Substitutions in an antibody Fv directed at a Pseudomonas nucleotidyltransferase family protein

The Fv covers a mixed surface on its target, a nucleotidyltransferase family protein from Pseudomonas: a charged loop, strands bearing aspartates, an aromatic helix face, and a stretch with exposed lysine and arginine. All structures and outcomes here are computational predictions, assessed where antibody and target meet, and none is measured.

Target sequence: MNRDRTLNLLEKCKPELGKRFGVVRLALFGSTVRDDARPDSDVDILVAFDGPATSERYFGVQFYLEDLLGSSVDLVTEKALRPELKPFIEAEAMNV

Starting Fv: VH: EVQLVESGGGLVQPGGSLRLSCAASGFTVSLHAMTWVRQAPGKGLEWVSVIYEDGSTYYADSVKGRFTISRHNSKNTLFLQMNSLRAEDTAVYYCARIKRNGSFFVWGQGTTVTVSS VL: DIQMTQSPSSLSASVGDRVTITCRASQSIDANLNWYQQKPGKAPKLLIFAADILYTGAPSRFSGSGSGTDFTLTISSLQPEDFATYYCQQAYTYSTFTFGQGTKLEIK

Predicted structure:
Amino acid sequence: MNRDRTLNLLEKCKPELGKRFGVVRLALFGSTVRDDARPDSDVDILVAFDGPATSERYFGVQFYLEDLLGSSVDLVTEKALRPELKPFIEAEAMNV
Amino acid sequence: EVQLVESGGGLVQPGGSLRLSCAASGFTVSLHAMTWVRQAPGKGLEWVSVIYEDGSTYYADSVKGRFTISRHNSKNTLFLQMNSLRAEDTAVYYCARIKRNGSFFVWGQGTTVTVSS
Amino acid sequence: DIQMTQSPSSLSASVGDRVTITCRASQSIDANLNWYQQKPGKAPKLLIFAADILYTGAPSRFSGSGSGTDFTLTISSLQPEDFATYYCQQAYTYSTFTFGQGTKLEIK
């Protein structure tokens, strides 16, 4: 799935993710945001919540997005960003 | 559906060489971070090496200069070339796939390497 | 390298007991701590990631807590199938990963 299609879907669903799971940040990064993803690439998504990233919130968002996008999602919380990766991920990330 | 199967273990003398293979199915190896982890008999887990999507590689100090992690995209296979083997390299060797958060969420069954005179 | 120290090295407990295993990092690793369960003769399985997020399909009796240097894995009511060795693992650094030495849990 290309970058623009993915961003459009994420933008449309963010209000519902906010209401249902407490999502306050949703951003695309990785090969999809660079528009060089292959059909079997994971869609890399950065997420933040308005409270604890409980298992229910985390996997609720992950399964919702996998169903919406028809692709595997690698969902990363801000607190689990590895420090050495953070500058590179933040530089390419596109928030919706 | 995602699966990893290691092979290539066996008995080898000190100073010898061995190449381990990790065949992947259900995903493309070159699109993910892949790792080797070993476990000596009766001991804990020890991380060995990682290869990232961009081809960068890193090694534990105990194997640096002797082991080489690599992959072959057309075969969808991860490799570990082990040279100058020592008795302390005796272990079950697992391959695993790493998520962006650094968790090892898919593991193979392991292949046994025994380094003995 | 970041050293990971688990405590205790082994313990025995009865079915139904509350079990607590600790993991201490030699420096702050924020919440970049994972837990694995390994049964004899089997590969490890991811149990908890990001210190406190239970992996999909793992039993709800498992929970994780902590940040910084001190982390805890708790089994609220021990079951017979929880007999295993448990490992913590830091994922703070990109170029290295470190496991704790393991905690062997035996059922009385």

Residues are numbered sequentially along each chain, not by an antibody numbering scheme. Each mutant is made from and compared with the parent, the best design up to that point.

(1) Changing light-chain asparagine 32 to glutamine (CDR-L1) and leucine 54 to methionine (CDR-L2) is predicted to destabilize the complex severely. In the parent, Asn32 grazes target residues Lys79 to Pro83, and the Leu54 backbone hydrogen-bonds to target Ser55. The mutant cannot be placed reliably on the target, so neither substitution can be singled out.

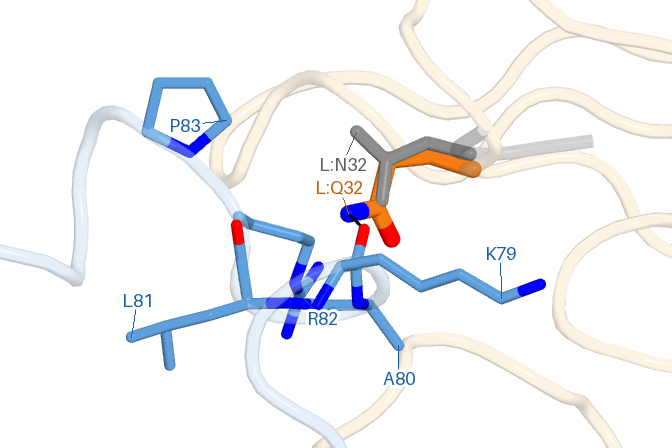
Light-chain asparagine 32 to glutamine beside target Lys79 to Pro83, with the old side chain gray, the new one orange and target residues blue. The close-ups each come from a single predicted structure, whose polar contacts are dashed; the text goes by what most predictions agree on, which may be fewer bonds.

(2) With heavy-chain histidine 32 to tyrosine (CDR-H1) and light-chain tyrosine 92 to aspartate (CDR-L3), the mutant underperforms badly in silico. His32 rests against target Asp42, and Tyr92 against target Pro83. Aspartate is a poor substitute for an aromatic ring beside proline, but no dependable pose emerges to test that explanation.

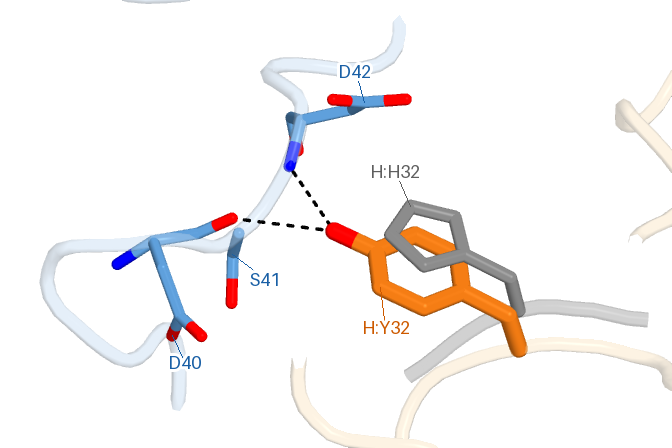
Heavy-chain histidine 32 to tyrosine, with target Asp40, Ser41 and Asp42.

(3) Light-chain asparagine 32 to glutamine, on its own, gives an expected weaker binder. The longer amide reaches the backbone of target Lys79, Ala80 and Leu81. However, light-chain Ala91, Thr93 and Phe97 all lose their contacts with target Arg82, which may outweigh the new hydrogen bonds. The milder loss suggests that Met54 contributes to the result of mutant 1.

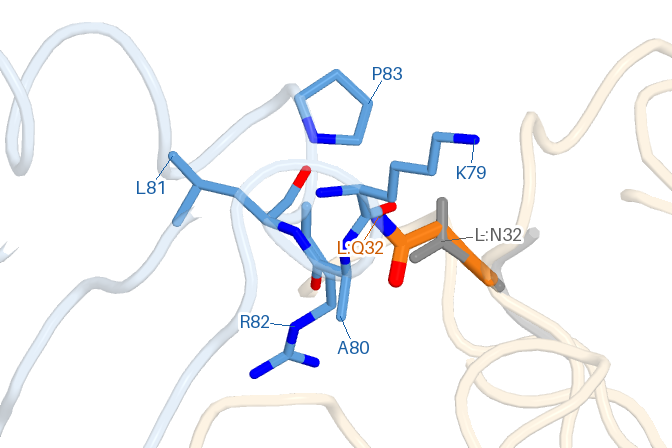
Light-chain asparagine 32 to glutamine, with target Lys79 to Pro83.

(4) Light-chain aspartate 52 to lysine (CDR-L2), combined with alanine 91 to proline (CDR-L3), is expected to weaken binding greatly. Asp52 forms a salt bridge with target Lys79, which a lysine would tend to repel. Proline could distort the backbone through which Ala91 hydrogen-bonds to target Arg82. Either might explain why the mutant's position on the target is uncertain.

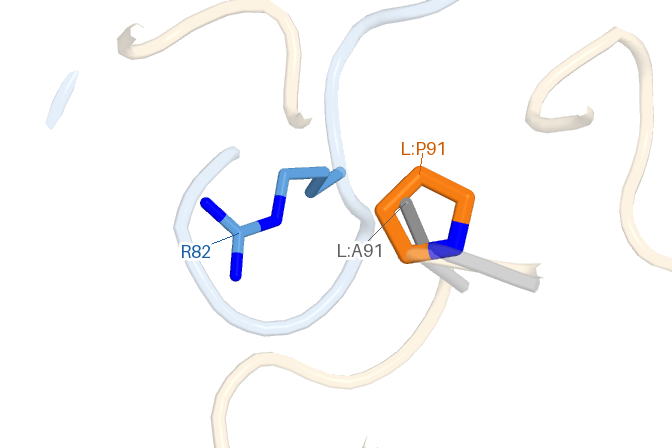
Light-chain alanine 91 to proline, with target Arg82.

(5) Heavy-chain asparagine 101 to leucine (CDR-H3) underperforms by a wide margin in silico. Asn101 makes only glancing contact with target Ala80 and Arg82, yet its replacement leaves no trustworthy pose. A bulky, nonpolar side chain may suit this spot near an arginine poorly.

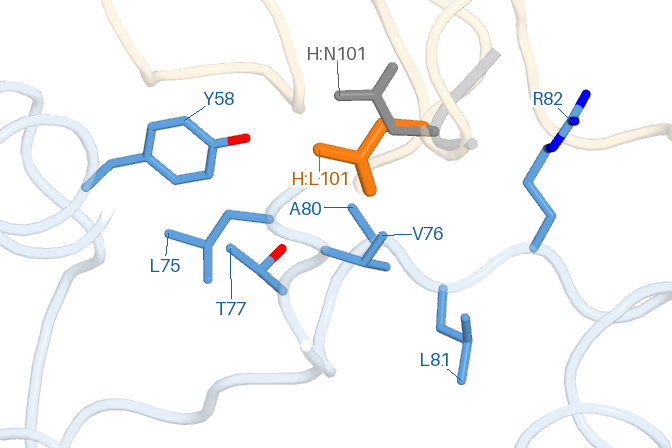
Heavy-chain asparagine 101 to leucine, with target Tyr58, Leu75 to Thr77 and Ala80 to Arg82.

(6) Heavy-chain asparagine 101 to aspartate is predicted to stabilize the complex greatly. Asp101 itself only brushes target Tyr58, Val76, Ala80 and Arg82. Nearby, heavy-chain Lys99 gains a hydrogen bond to target Tyr58 and a salt bridge with target Asp74, while light-chain Asn32 bonds to the target Ala80 backbone. Heavy-chain His32 leaves target Asp42, and light-chain Ala91 and Thr93 lose their bonds to target Arg82. The carboxylate may complement that arginine and help position CDR-H3. This mutant becomes the parent.

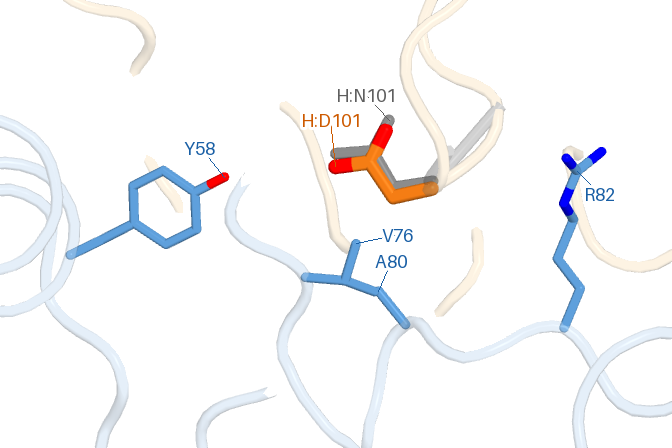
Heavy-chain asparagine 101 to aspartate, with target Tyr58, Val76, Ala80 and Arg82.

(7) A much weaker binder is expected from heavy-chain arginine 100 to lysine (CDR-H3) with light-chain asparagine 32 to tyrosine. Lys100 keeps the salt bridge with target Asp44 but no longer lies against target Val76. Tyr32 trades a hydrogen bond to the target Ala80 backbone for bonds to the Lys79 and Leu81 backbone, while light-chain Ala31 loses contact with target Lys79. Both the missing guanidinium and the added bulk are plausible costs.

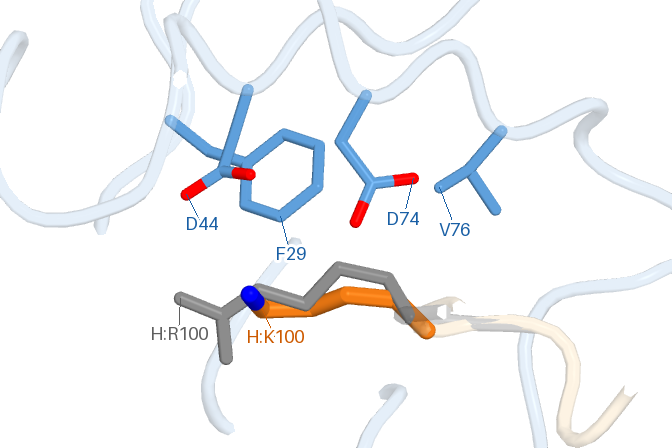
Heavy-chain arginine 100 to lysine, with target Phe29, Asp44, Asp74 and Val76.

(8) Pairing heavy-chain glycine 102 to asparagine (CDR-H3) with light-chain aspartate 52 to proline is predicted to be strongly destabilizing. Gly102 lies at the fringe of target Arg82, where a side chain may not fit, and proline cannot keep the salt bridge with target Lys79. The pose is too uncertain to separate these possibilities.

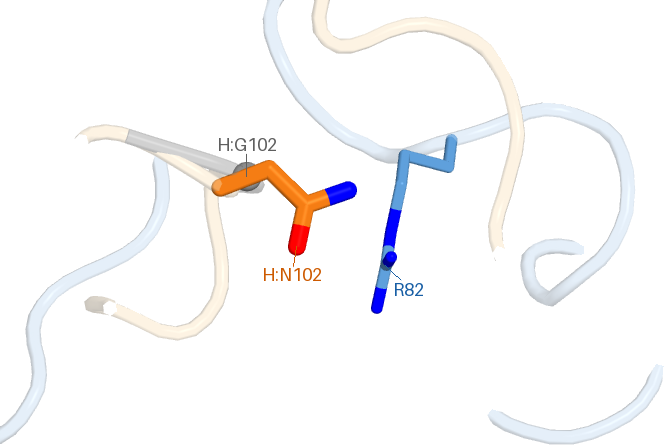
Heavy-chain glycine 102 to asparagine, with target Arg82.

(9) The mutant carrying heavy-chain leucine 31 to serine (CDR-H1) and light-chain isoleucine 53 to tyrosine (CDR-L2) underperforms markedly in silico. Serine gives up most of leucine's contact with target Arg38 and Asp40. Tyr53 keeps target Ala53 and Tyr58 and adds Thr77, but heavy-chain Arg100 loses target Phe29. Thinner packing may be responsible, although neither substitution is isolated.

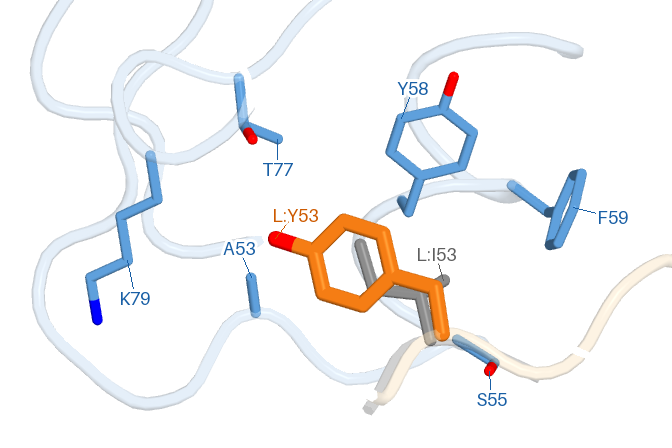
Light-chain isoleucine 53 to tyrosine, with target Ala53, Ser55, Tyr58, Phe59, Thr77 and Lys79.

(10) Heavy-chain lysine 99 to arginine (CDR-H3) is predicted to destabilize the complex. Arginine preserves the links to target Tyr58 and Asp74 and adds a hydrogen bond to the target Leu75 backbone. Heavy-chain Arg100, however, slips off target Phe29, suggesting that the larger group disturbs its neighbour.

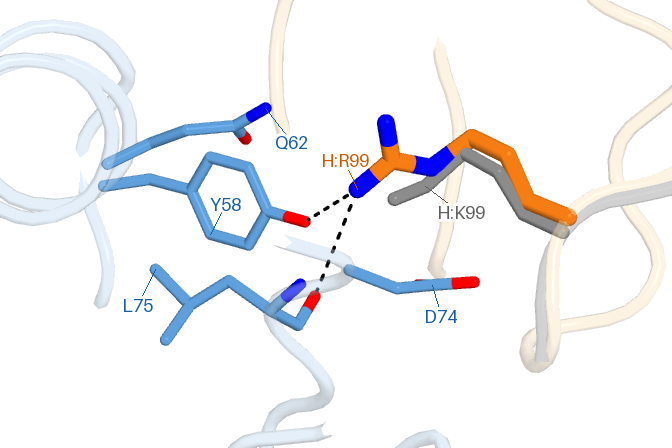
Heavy-chain lysine 99 to arginine, with target Tyr58, Gln62, Asp74 and Leu75.

(11) Heavy-chain leucine 31 to asparagine leaves predicted stability essentially unchanged. A hydrogen bond to target Asp40 replaces the packing against target Arg38 and Asp40, and heavy-chain His32 regains target Asp42. This charged loop apparently accepts either kind of contact. The parent retains leucine.

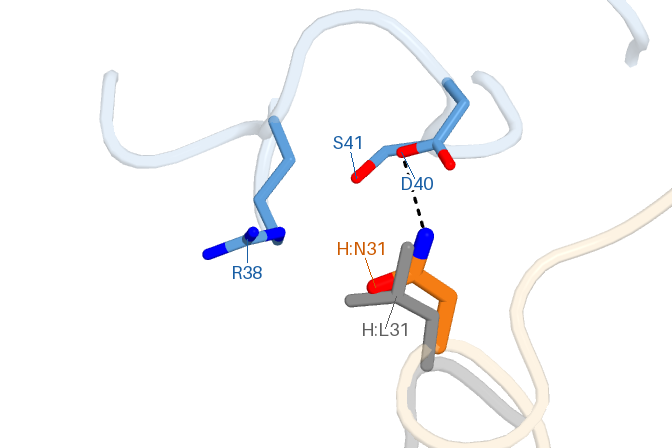
Heavy-chain leucine 31 to asparagine, with target Arg38, Asp40 and Ser41.

(12) Together, heavy-chain aspartate 101 to alanine and light-chain threonine 93 to serine (CDR-L3) yield a far weaker predicted binder. The Ser93 backbone bonds to target Arg82, and heavy-chain His32 again meets target Asp42. But the bonds that heavy-chain Lys99 and light-chain Asn32 gained in mutant 6 all disappear. This fits an organizing role for Asp101, without excluding an effect of the serine.

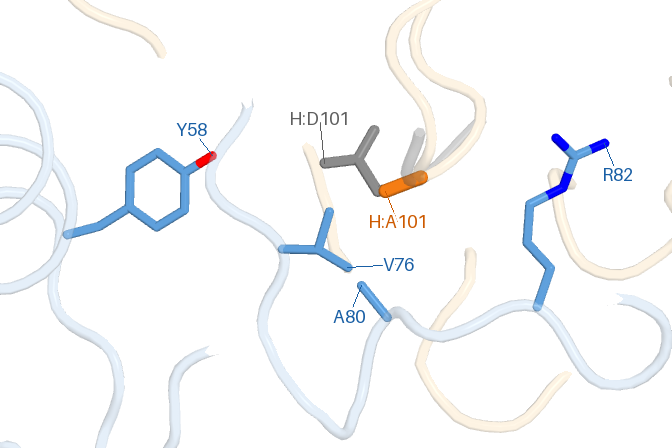
Heavy-chain aspartate 101 to alanine, with target Tyr58, Val76, Ala80 and Arg82.

(13) Heavy-chain phenylalanine 105 to aspartate (CDR-H3) with light-chain tyrosine 94 to isoleucine (CDR-L3) outperforms the parent in silico. Neither residue at 105 touches the target consistently. Like tyrosine, Ile94 lies against target Glu84 and Leu85 and bonds to Glu84 through its backbone. Heavy-chain Tyr52, Arg97 and Lys99 lose polar links to target Arg82, Asp42 and Asp74, respectively, so the contacts do not explain the gain. Both substitutions are carried forward.

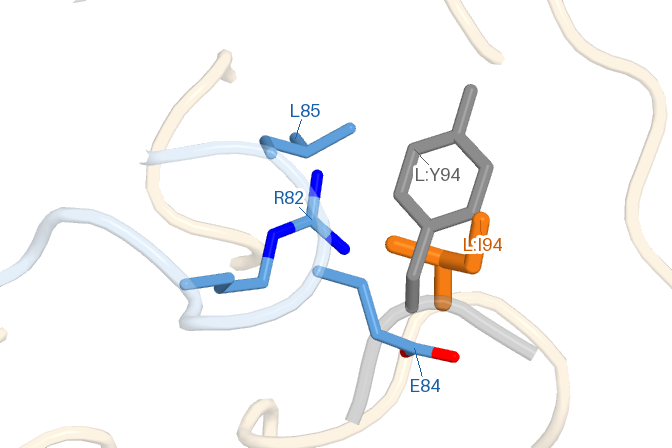
Light-chain tyrosine 94 to isoleucine, with target Arg82, Glu84 and Leu85.

(14) A stronger binder is expected when light-chain phenylalanine 49 to leucine (framework) accompanies light-chain phenylalanine 97 to tyrosine (CDR-L3). Leu49 keeps target Tyr58 but gives up Phe59. Where Phe97 only skims target Arg82, Tyr97 packs against it and forms a hydrogen bond, presumably through its hydroxyl. The light-chain Ala91 and Thr93 bonds to that arginine return, as does the heavy-chain Lys99 salt bridge with target Asp74. Heavy-chain Arg100 loses a backbone bond to target Arg82, and light-chain Ile94 its packing against target Glu84. Better enclosure of Arg82 may underlie the gain, though the pair is not separated. Both substitutions enter the parent.

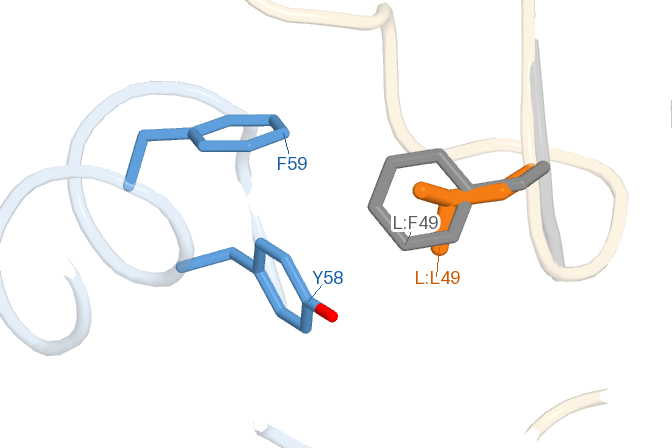
Light-chain phenylalanine 49 to leucine, with target Tyr58 and Phe59.

(15) Light-chain leucine 49 to methionine with light-chain tyrosine 97 to threonine underperforms in silico. Met49 recovers target Phe59 while keeping Tyr58, but the short Thr97 no longer holds target Arg82. That loss is the likelier cause, though the methionine may contribute.

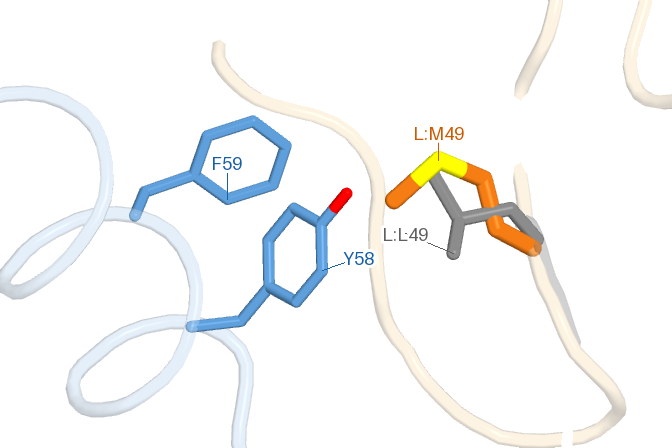
Light-chain leucine 49 to methionine, with target Tyr58 and Phe59.

Mutant 14 is the best design overall, with a confidently modelled interface and far stronger expected binding than the starting Fv. It carries heavy-chain Asp101 and Asp105 and light-chain Leu49, Ile94 and Tyr97.

Final Fv: VH: EVQLVESGGGLVQPGGSLRLSCAASGFTVSLHAMTWVRQAPGKGLEWVSVIYEDGSTYYADSVKGRFTISRHNSKNTLFLQMNSLRAEDTAVYYCARIKRDGSFDVWGQGTTVTVSS VL: DIQMTQSPSSLSASVGDRVTITCRASQSIDANLNWYQQKPGKAPKLLILAADILYTGAPSRFSGSGSGTDFTLTISSLQPEDFATYYCQQAYTISTYTFGQGTKLEIK

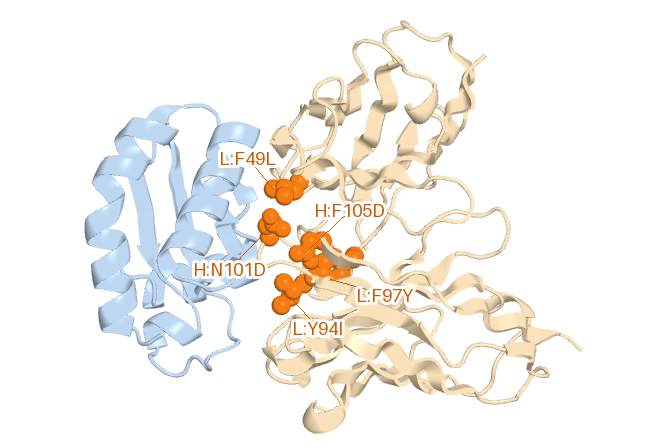
The final complex, with the target pale blue, the Fv pale orange and side chains that differ from the start as orange spheres.

The predictions favor a CDR-H3 that matches the target's charges: heavy-chain Lys99 at target Tyr58 and Asp74, Arg100 at target Asp44 and Phe29, and a small acidic residue at 101 near target Arg82. They also favor surrounding that arginine with light-chain Tyr97 and the backbones of Ala91 and Thr93, and retaining light-chain Asp52 opposite target Lys79. In the final model, light-chain Leu49, Ile53, Tyr55 and Thr56 cover the target's aromatic helix face, while light-chain Tyr92 and Ile94 supply nonpolar contact with target Pro83 and Leu85. Heavy-chain 31 accepts leucine or asparagine.

The predictions disfavor nonpolar residues at heavy-chain 101 and larger ones at heavy-chain 99 or light-chain 32. Prolines at light-chain 52 and 91 appear risky, though they occur only in double mutants. An added hydrogen bond offers little predicted benefit if it displaces the contacts around it.